# Substitutions in a minibinder against a Bacteroidota HPt domain-containing protein

The target was an HPt domain-containing protein from Bacteroidota.

Target sequence: MGVIDKEQFTETFQYFDNEIVVEIIDIFLNEYPERIEALNASIKNVDYDSLKFNSHSIKGVVANFVAPSVEQQAKELEIMGSDKNMEGAEELFAAFKISSESLVEELIELKEEFV

Starting binder sequence: MTPEEKLRRFAAAVLIMNRVIPDLSADQVAWLAKLIHEAAEEAGLEEQFDEFFEGFSEEKQEVIREYIQ

Modelled complex:
Amino acid sequence: MGVIDKEQFTETFQYFDNEIVVEIIDIFLNEYPERIEALNASIKNVDYDSLKFNSHSIKGVVANFVAPSVEQQAKELEIMGSDKNMEGAEELFAAFKISSESLVEELIELKEEFV
Amino acid sequence: MTPEEKLRRFAAAVLIMNRVIPDLSADQVAWLAKLIHEAAEEAGLEEQFDEFFEGFSEEKQEVIREYIQ
Repeated sequence: MGVIDKEQFTETFQYFDNEIVVEIIDIFLNEYPERIEALNASIKNVDYDSLKFNSHSIKGVVANFVAPSVEQQAKELEIMGSDKNMEGAEELFAAFKISSESLVEELIELKEEFV
Repeated sequence: MTPEEKLRRFAAAVLIMNRVIPDLSADQVAWLAKLIHEAAEEAGLEEQFDEFFEGFSEEKQEVIREYIQ
């Protein structure tokens, strides 16, 4: 089962030109490796503020693509940063990375519908 | 589309989305607004971004500022 709610995705972007939707997706795809590395580094450095900030940021971004499970995992990472608690952060991040990689794959496929 | 026309249509789409989707979060809008801000800066169309930005509530403007910084 995919992570994107495709019906809601269509509703979100119904007022956008197809070219613009493709560009929005491509911008996220290009940003994704850096966003993942920033989260990884935040956990490895035990940097609570960076974990909170980077998790909050990617949460807002993925919400646009209507991937509730990915959004929820980002929210949980954000809460860990806010609570100054790294217990289980590596496991949660690993799960988040798997889910967000599924989002990336689904966006690459979904983009074809806007070409 | 020219960069100016693309920016105008992108900004209009986001404003429509913000008005018609009742539970649209400020964070969703703010990332899109950041993308528009970056495009406006690259094209020298900062005045167009300012007009777009004024279309949001104070609450959403506050969140957008956080994303732009």

Every structure and binding effect described here was computed rather than measured.

## The acidic rim and neighbouring packing sites

In terms of predicted binding, Met1Arg+Lys34Arg was an improvement over the starting design. At the binder's N-terminus, Met1 had only grazed target Asp17 and Glu19, whereas Arg1 formed a salt bridge with Asp17. In binder helix 2, Lys34 had lacked a steady partner, while Arg34 paired with target Glu31 despite the like charge of target Arg35 nearby. Binder Lys6 and Asp27 also gained packing against target Glu19 and His56, respectively, and binder Trp31 gained a hydrogen bond to target Glu31. Arginine's reach may suit these acidic groups, although neither substitution could be credited alone. Both were carried forward.

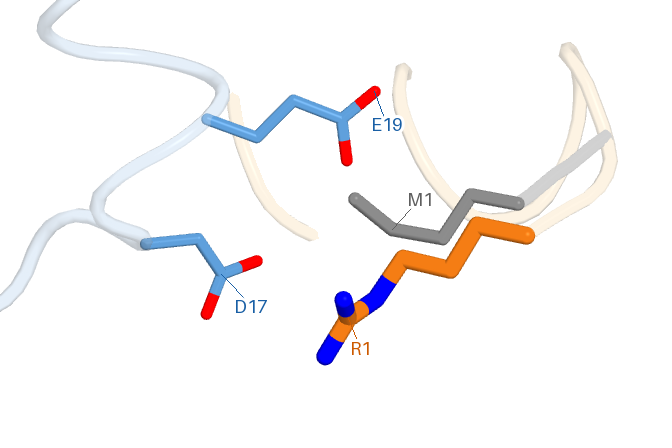
Met1Arg is shown with target Asp17 and Glu19, with the old side chain gray, the new one orange and target residues blue. Only one of the repeated predictions is pictured each time, with dashes for its possible hydrogen bonds; the discussion ignores those that don't recur across predictions.

In this model, Leu35Gln+Tyr67Trp appeared to leave the binder far worse at binding the target. Leu35 in binder helix 2 had rested against target Ile27, and Tyr67 in helix 4 had brushed target Ser57. The variant could not be placed reliably. A polar amide is plausibly a poor partner for isoleucine, but this variant alone could not separate the two substitutions.

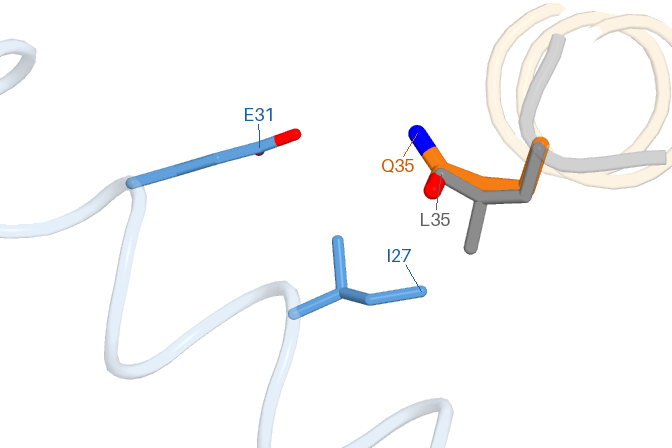
Leu35Gln is overlaid on the earlier pose beside target Ile27 and Glu31.

With Met17Leu, the predicted interaction was undermined. Met17 in binder helix 1 had lain against target Phe16, and leucine kept that contact while adding target Thr12 and Tyr15. The added contacts did not explain the loss, though unbranched, flexible methionine may fit this surface more comfortably.

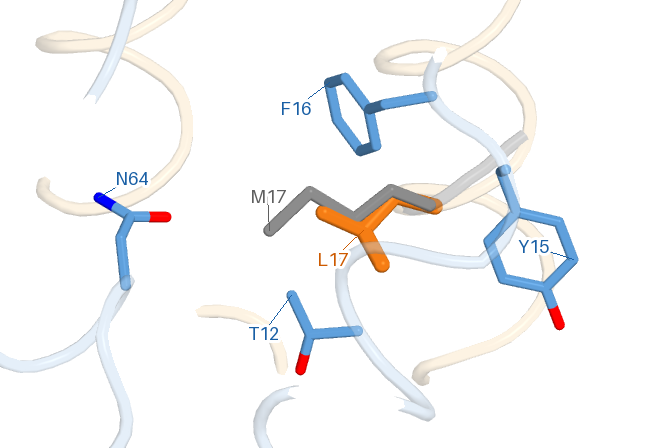
Met17Leu is shown with target Thr12, Tyr15, Phe16 and Asn64.

The Ser25Asp+Glu38Arg variant was predicted to bind far less tightly than the best design so far. Neither Ser25, in a binder loop, nor Glu38, in helix 2, had touched the target consistently. The variant had no dependable bound structure, and the earlier contacts offered no explanation.

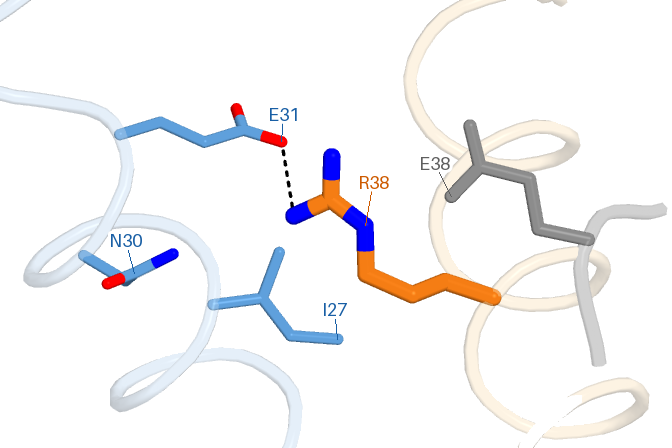
Glu38Arg is shown with target Ile27, Asn30 and Glu31.

In terms of computed binding, Tyr67Trp alone was an improvement over the best design so far. Where the binder's tyrosine had only skimmed target Ser57, tryptophan packed against both Ser57 and Val61, probably because its larger ring system could reach that helical surface. Trp67 was carried forward with Arg1 and Arg34. The result also pointed to Leu35Gln as the likely source of the earlier loss when the two were paired.

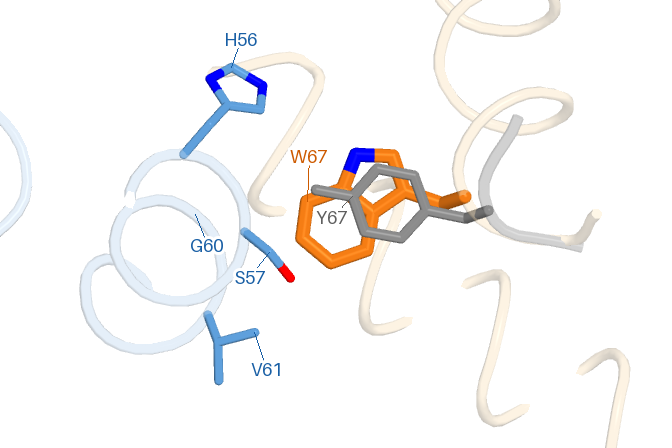
Tyr67Trp is shown with target His56, Ser57, Gly60 and Val61.

## Along binder helices 1 and 2

In the model, Lys6Tyr left the binder about as good at binding the target as before. Lys6 in binder helix 1 had formed salt bridges with target Glu19 and Glu23. Tyrosine instead leaned on target Ile20 and hydrogen-bonded to Glu23, apparently offsetting the lost charge pairing. Lys6 was retained.

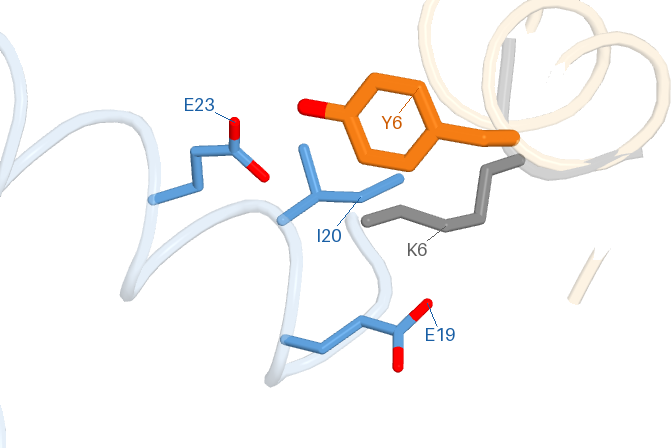
Lys6Tyr is shown with target Glu19, Ile20 and Glu23.

Due to Glu38Arg alone, the predicted interaction was severely undermined. Binder Glu38 had no steady target partner, yet the variant yielded no reliable complex, so the charge reversal was damaging even without Ser25Asp. Direct contacts did not account for this; altered electrostatics within the binder or across the interface was one possibility.

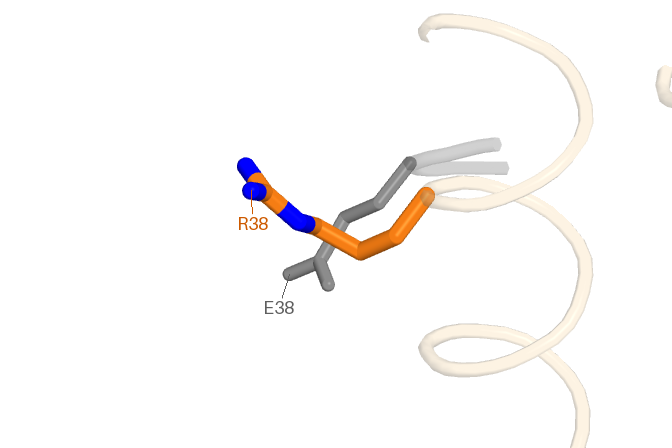
Glu38Arg is overlaid on the earlier pose, with no target residue near enough to be drawn.

The Phe10Tyr variant was expected to bind much less tightly than the best design so far. Phe10 in binder helix 1 had nestled among target Phe16, Ile20 and Ile24. Tyrosine kept only Ile20 from that group and formed a hydrogen bond to target Glu23. Accommodating the hydroxyl seemingly drew the ring away from the hydrophobic patch, at a cost the new bond did not repay.

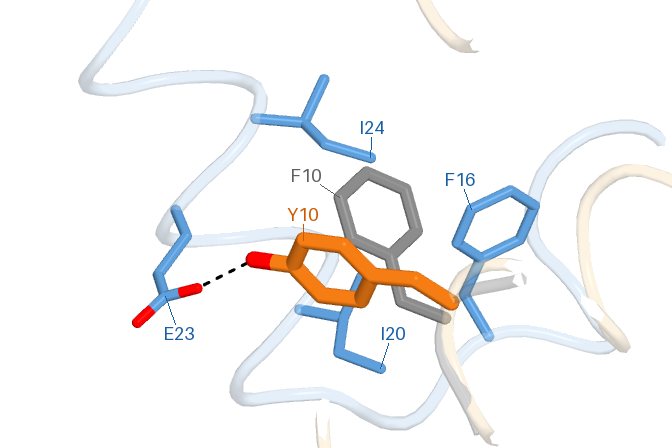
Phe10Tyr is shown with target Phe16, Ile20, Glu23 and Ile24.

For predicted binding, Asp27Gln was a large step backward from the best design so far. Asp27 in binder helix 2 had both hydrogen-bonded to and packed against target His56, whereas the variant's placement was uncertain. Glutamine can also form hydrogen bonds, but it is longer and uncharged, so the histidine may favor a short carboxylate.

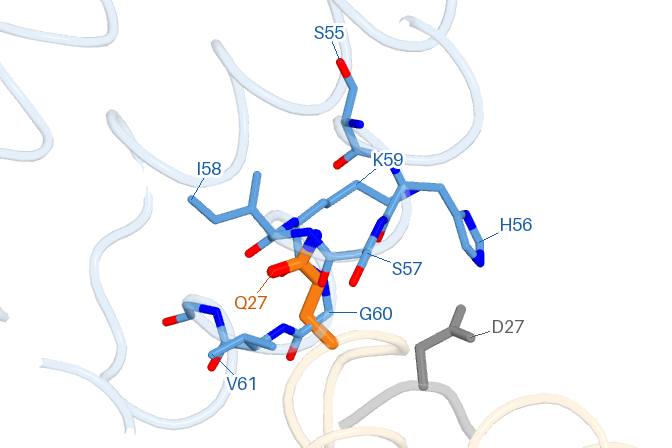
Asp27Gln is overlaid on the earlier pose beside target residues Ser55 through Val62, including His56.

As modelled, Leu32Ile appeared to make the binder far worse at binding the target. Leu32 in binder helix 2 had sat against target Ile24 and Asn64, and no trustworthy arrangement emerged with isoleucine. The two residues are equal in size, but isoleucine branches closer to the backbone, which may have disturbed the packing or the helix.

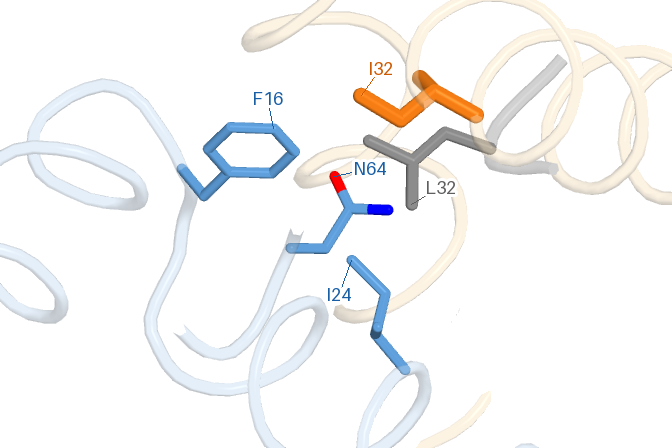
Leu32Ile is overlaid on the earlier pose beside target Phe16, Ile24 and Asn64.

## The Tyr15 edge and other target surfaces

With Ile16Ala, the computed interaction was essentially undisturbed. Alanine in binder helix 1 still touched target Tyr15, as isoleucine had, and binder Ala13 gained a contact with the same ring. Bulk at position 16 therefore seemed dispensable, but the substitution was not carried forward.

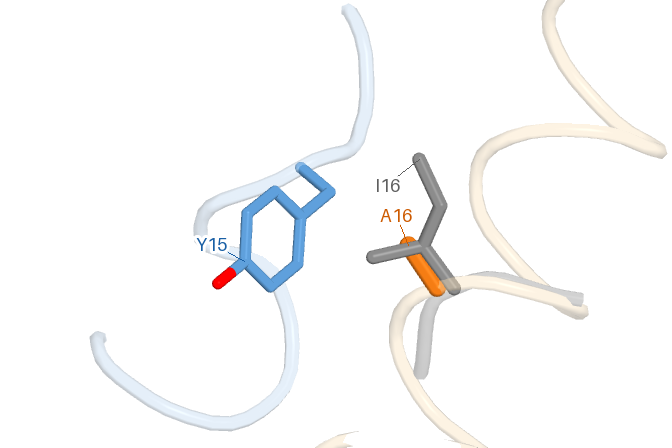
Ile16Ala is shown with target Tyr15.

The Lys6Tyr+Ile16Glu variant was predicted to bind about as tightly as the best design so far. Binder Tyr6 again exchanged the salt bridges for contact with target Ile20 and a hydrogen bond to target Glu23. Binder Glu16 still lay against target Tyr15, while binder Ile21 lost contact with target Thr12. Position 16 thus appeared to accept even a charge, perhaps because it is partly exposed. Neither substitution was kept.

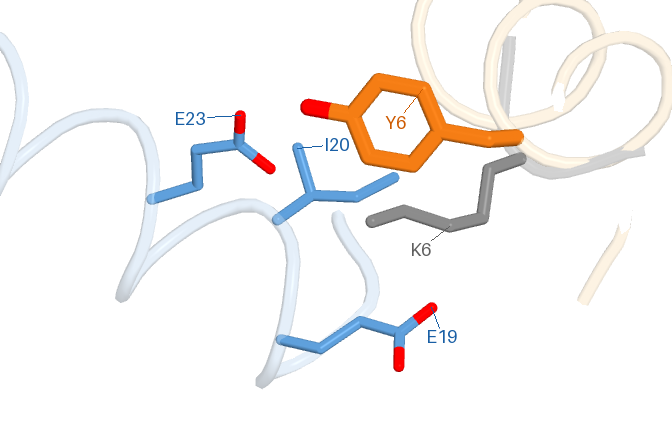
Lys6Tyr from this pair is shown with target Glu19, Ile20 and Glu23.

In terms of modelled binding, Arg34Asn was a major step backward from the best design so far. Binder Arg34 had formed a salt bridge with target Glu31, and the variant could not be positioned with confidence. Short, neutral asparagine cannot make that bridge, which probably mattered more than any relief from repulsion by target Arg35.

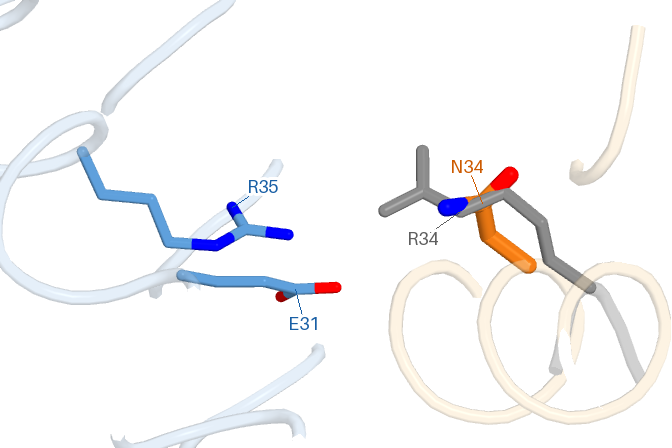
Arg34Asn is overlaid on the earlier pose beside target Glu31 and Arg35.

In this model, Val20Ile+Trp67Tyr appeared to leave the binder much worse at binding the target. In binder helix 1, isoleucine preserved valine's contact with target Tyr15, and Met17 regained contact with target Thr12. Binder Tyr67, however, lost target Val61 and scarcely reached Ser57. Undoing the earlier gain from tryptophan probably contributed, but the share due to Val20Ile was not isolated.

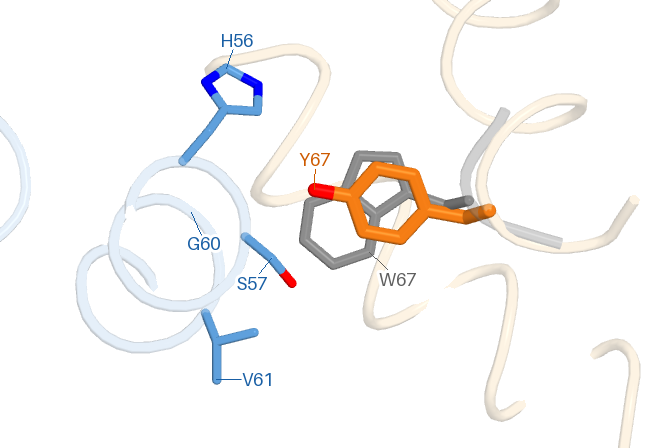
Trp67Tyr is shown with target His56, Ser57, Gly60 and Val61.

After Lys6Tyr+Gly55Gln, the predicted interaction was largely undisturbed. Binder Tyr6 traded lysine's salt bridges for packing against target Ile20, this time without the hydrogen bond. Position 55 in binder helix 3 made no lasting target contact as either residue, and binder Val20 lost its contact with target Tyr15. The best design so far stayed unchanged.

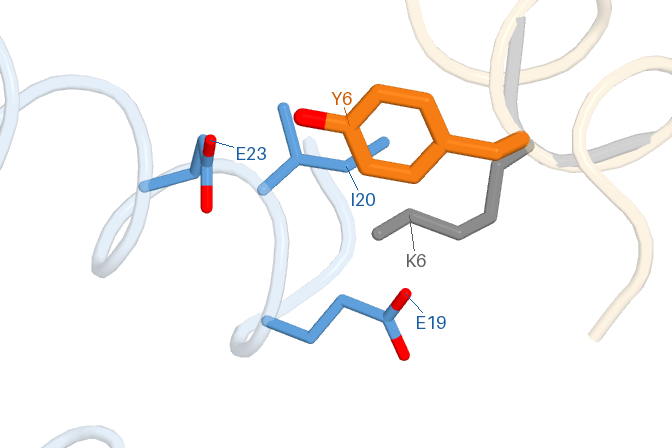
Lys6Tyr from this variant is shown with target Glu19, Ile20 and Glu23.

The Val20Tyr variant was computed to bind far less tightly than the best design so far. Binder Val20 had rested on target Tyr15, but the new tyrosine found no steady partner, and the binder shifted on the target. Because the preceding variant had lost the same contact at little cost, difficulty accommodating the large ring seemed the likelier cause.

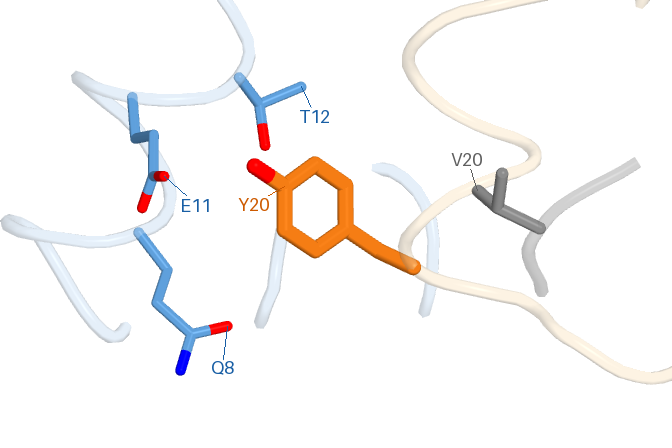
Val20Tyr is shown with target Gln8, Glu11 and Thr12, with the old binder overlaid on the new pose.

For predicted binding, Ile21Asn was neither a clear gain nor a clear loss relative to the best design so far. Ile21, in the loop after binder helix 1, had touched target Thr12, whereas asparagine made no consistent contact. That packing apparently contributed little. Ile21 was retained.

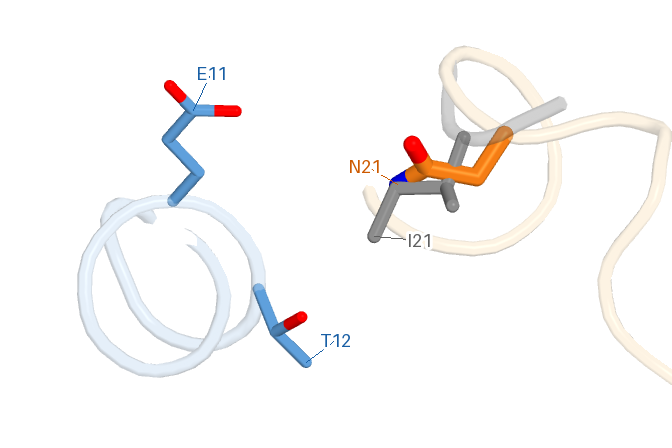
Ile21Asn is shown with target Glu11 and Thr12.

In the model, Trp31Ala+Arg34Tyr left the binder far worse at binding the target. Trp31 in binder helix 2 had fitted among target Ile24, Phe28, Val61 and Phe65, and binder Arg34 had paired with target Glu31. No reliable complex emerged for the variant. Alanine would leave the hydrophobic site largely empty and tyrosine would remove the charge pair, so either or both could have been responsible.

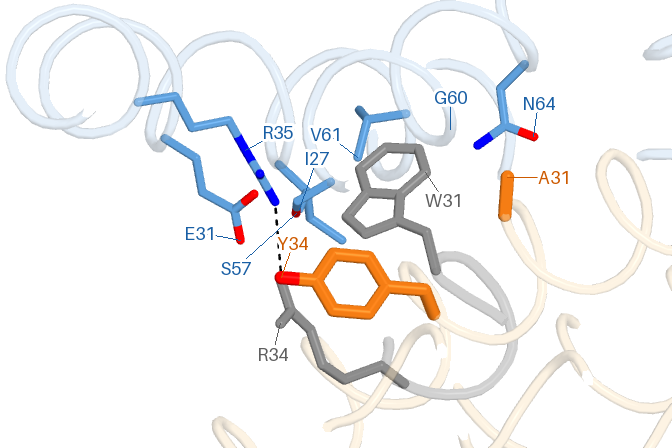
Trp31Ala+Arg34Tyr is shown with target residues including Ile27, Glu31, Arg35 and Val61.

Due to Val20Leu, the predicted interaction was strongly undermined. Binder valine had contacted target Tyr15, but with leucine the binding arrangement became uncertain. All the larger residues tried at position 20 occurred in much poorer variants, suggesting limited room, although isoleucine was tested only alongside Trp67Tyr.

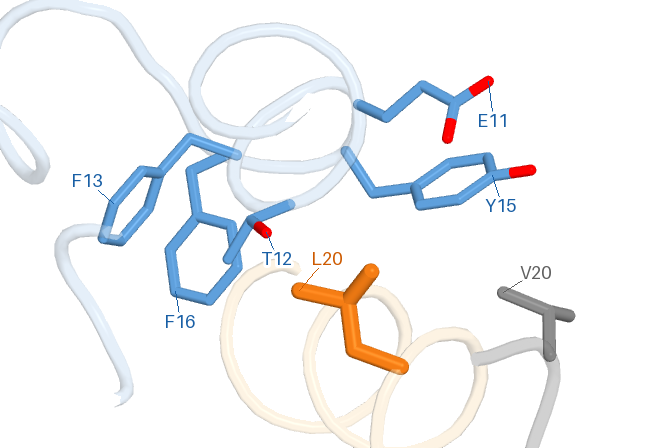
Val20Leu is overlaid on the earlier pose beside target Glu11, Thr12, Phe13, Tyr15 and Phe16.

## The whole interface

The best design overall carried Met1Arg+Lys34Arg+Tyr67Trp. It was predicted to bind far better than the starting design, and its interface was modelled with confidence.

Final binder sequence: RTPEEKLRRFAAAVLIMNRVIPDLSADQVAWLARLIHEAAEEAGLEEQFDEFFEGFSEEKQEVIREWIQ

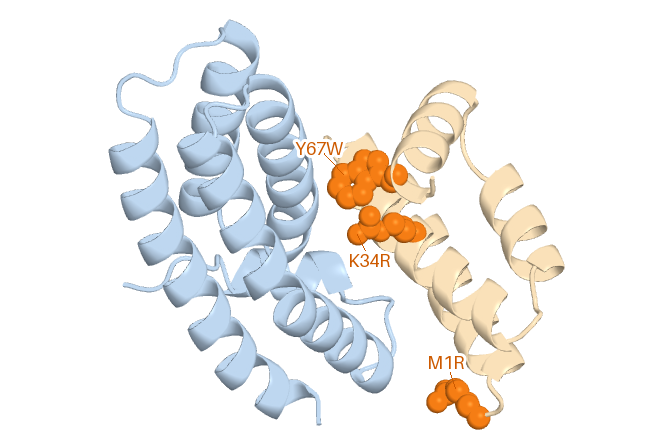
The final complex is shown with the target pale blue, the binder pale orange and the side chains that differ from the start as orange spheres.

The predictions favored a closely fitted hydrophobic center. Binder Phe10 covered target Phe16, Ile20 and Ile24; binder Trp31 lay among target Ile24, Phe28, Val61 and Phe65; and binder Trp67 extended the packing to target Ser57 and Val61. Methionine was preferred at binder position 17, leucine at 32 and 35, and compact valine at 20, although Trp31 and Leu35 were changed only in paired substitutions.

Around that center, the favored binder residues were Asp27 facing target His56 and, introduced together, Arg1 and Arg34 facing target Asp17 and Glu31. Binder positions 6, 16, 21 and 55 tolerated the replacements tried. The predictions argued against adding a hydroxyl at position 10, placing leucine at 17, enlarging 20, changing the branching at 32, replacing the charges at 27 or 34 with amides, making 35 polar, or reversing the charge at 38.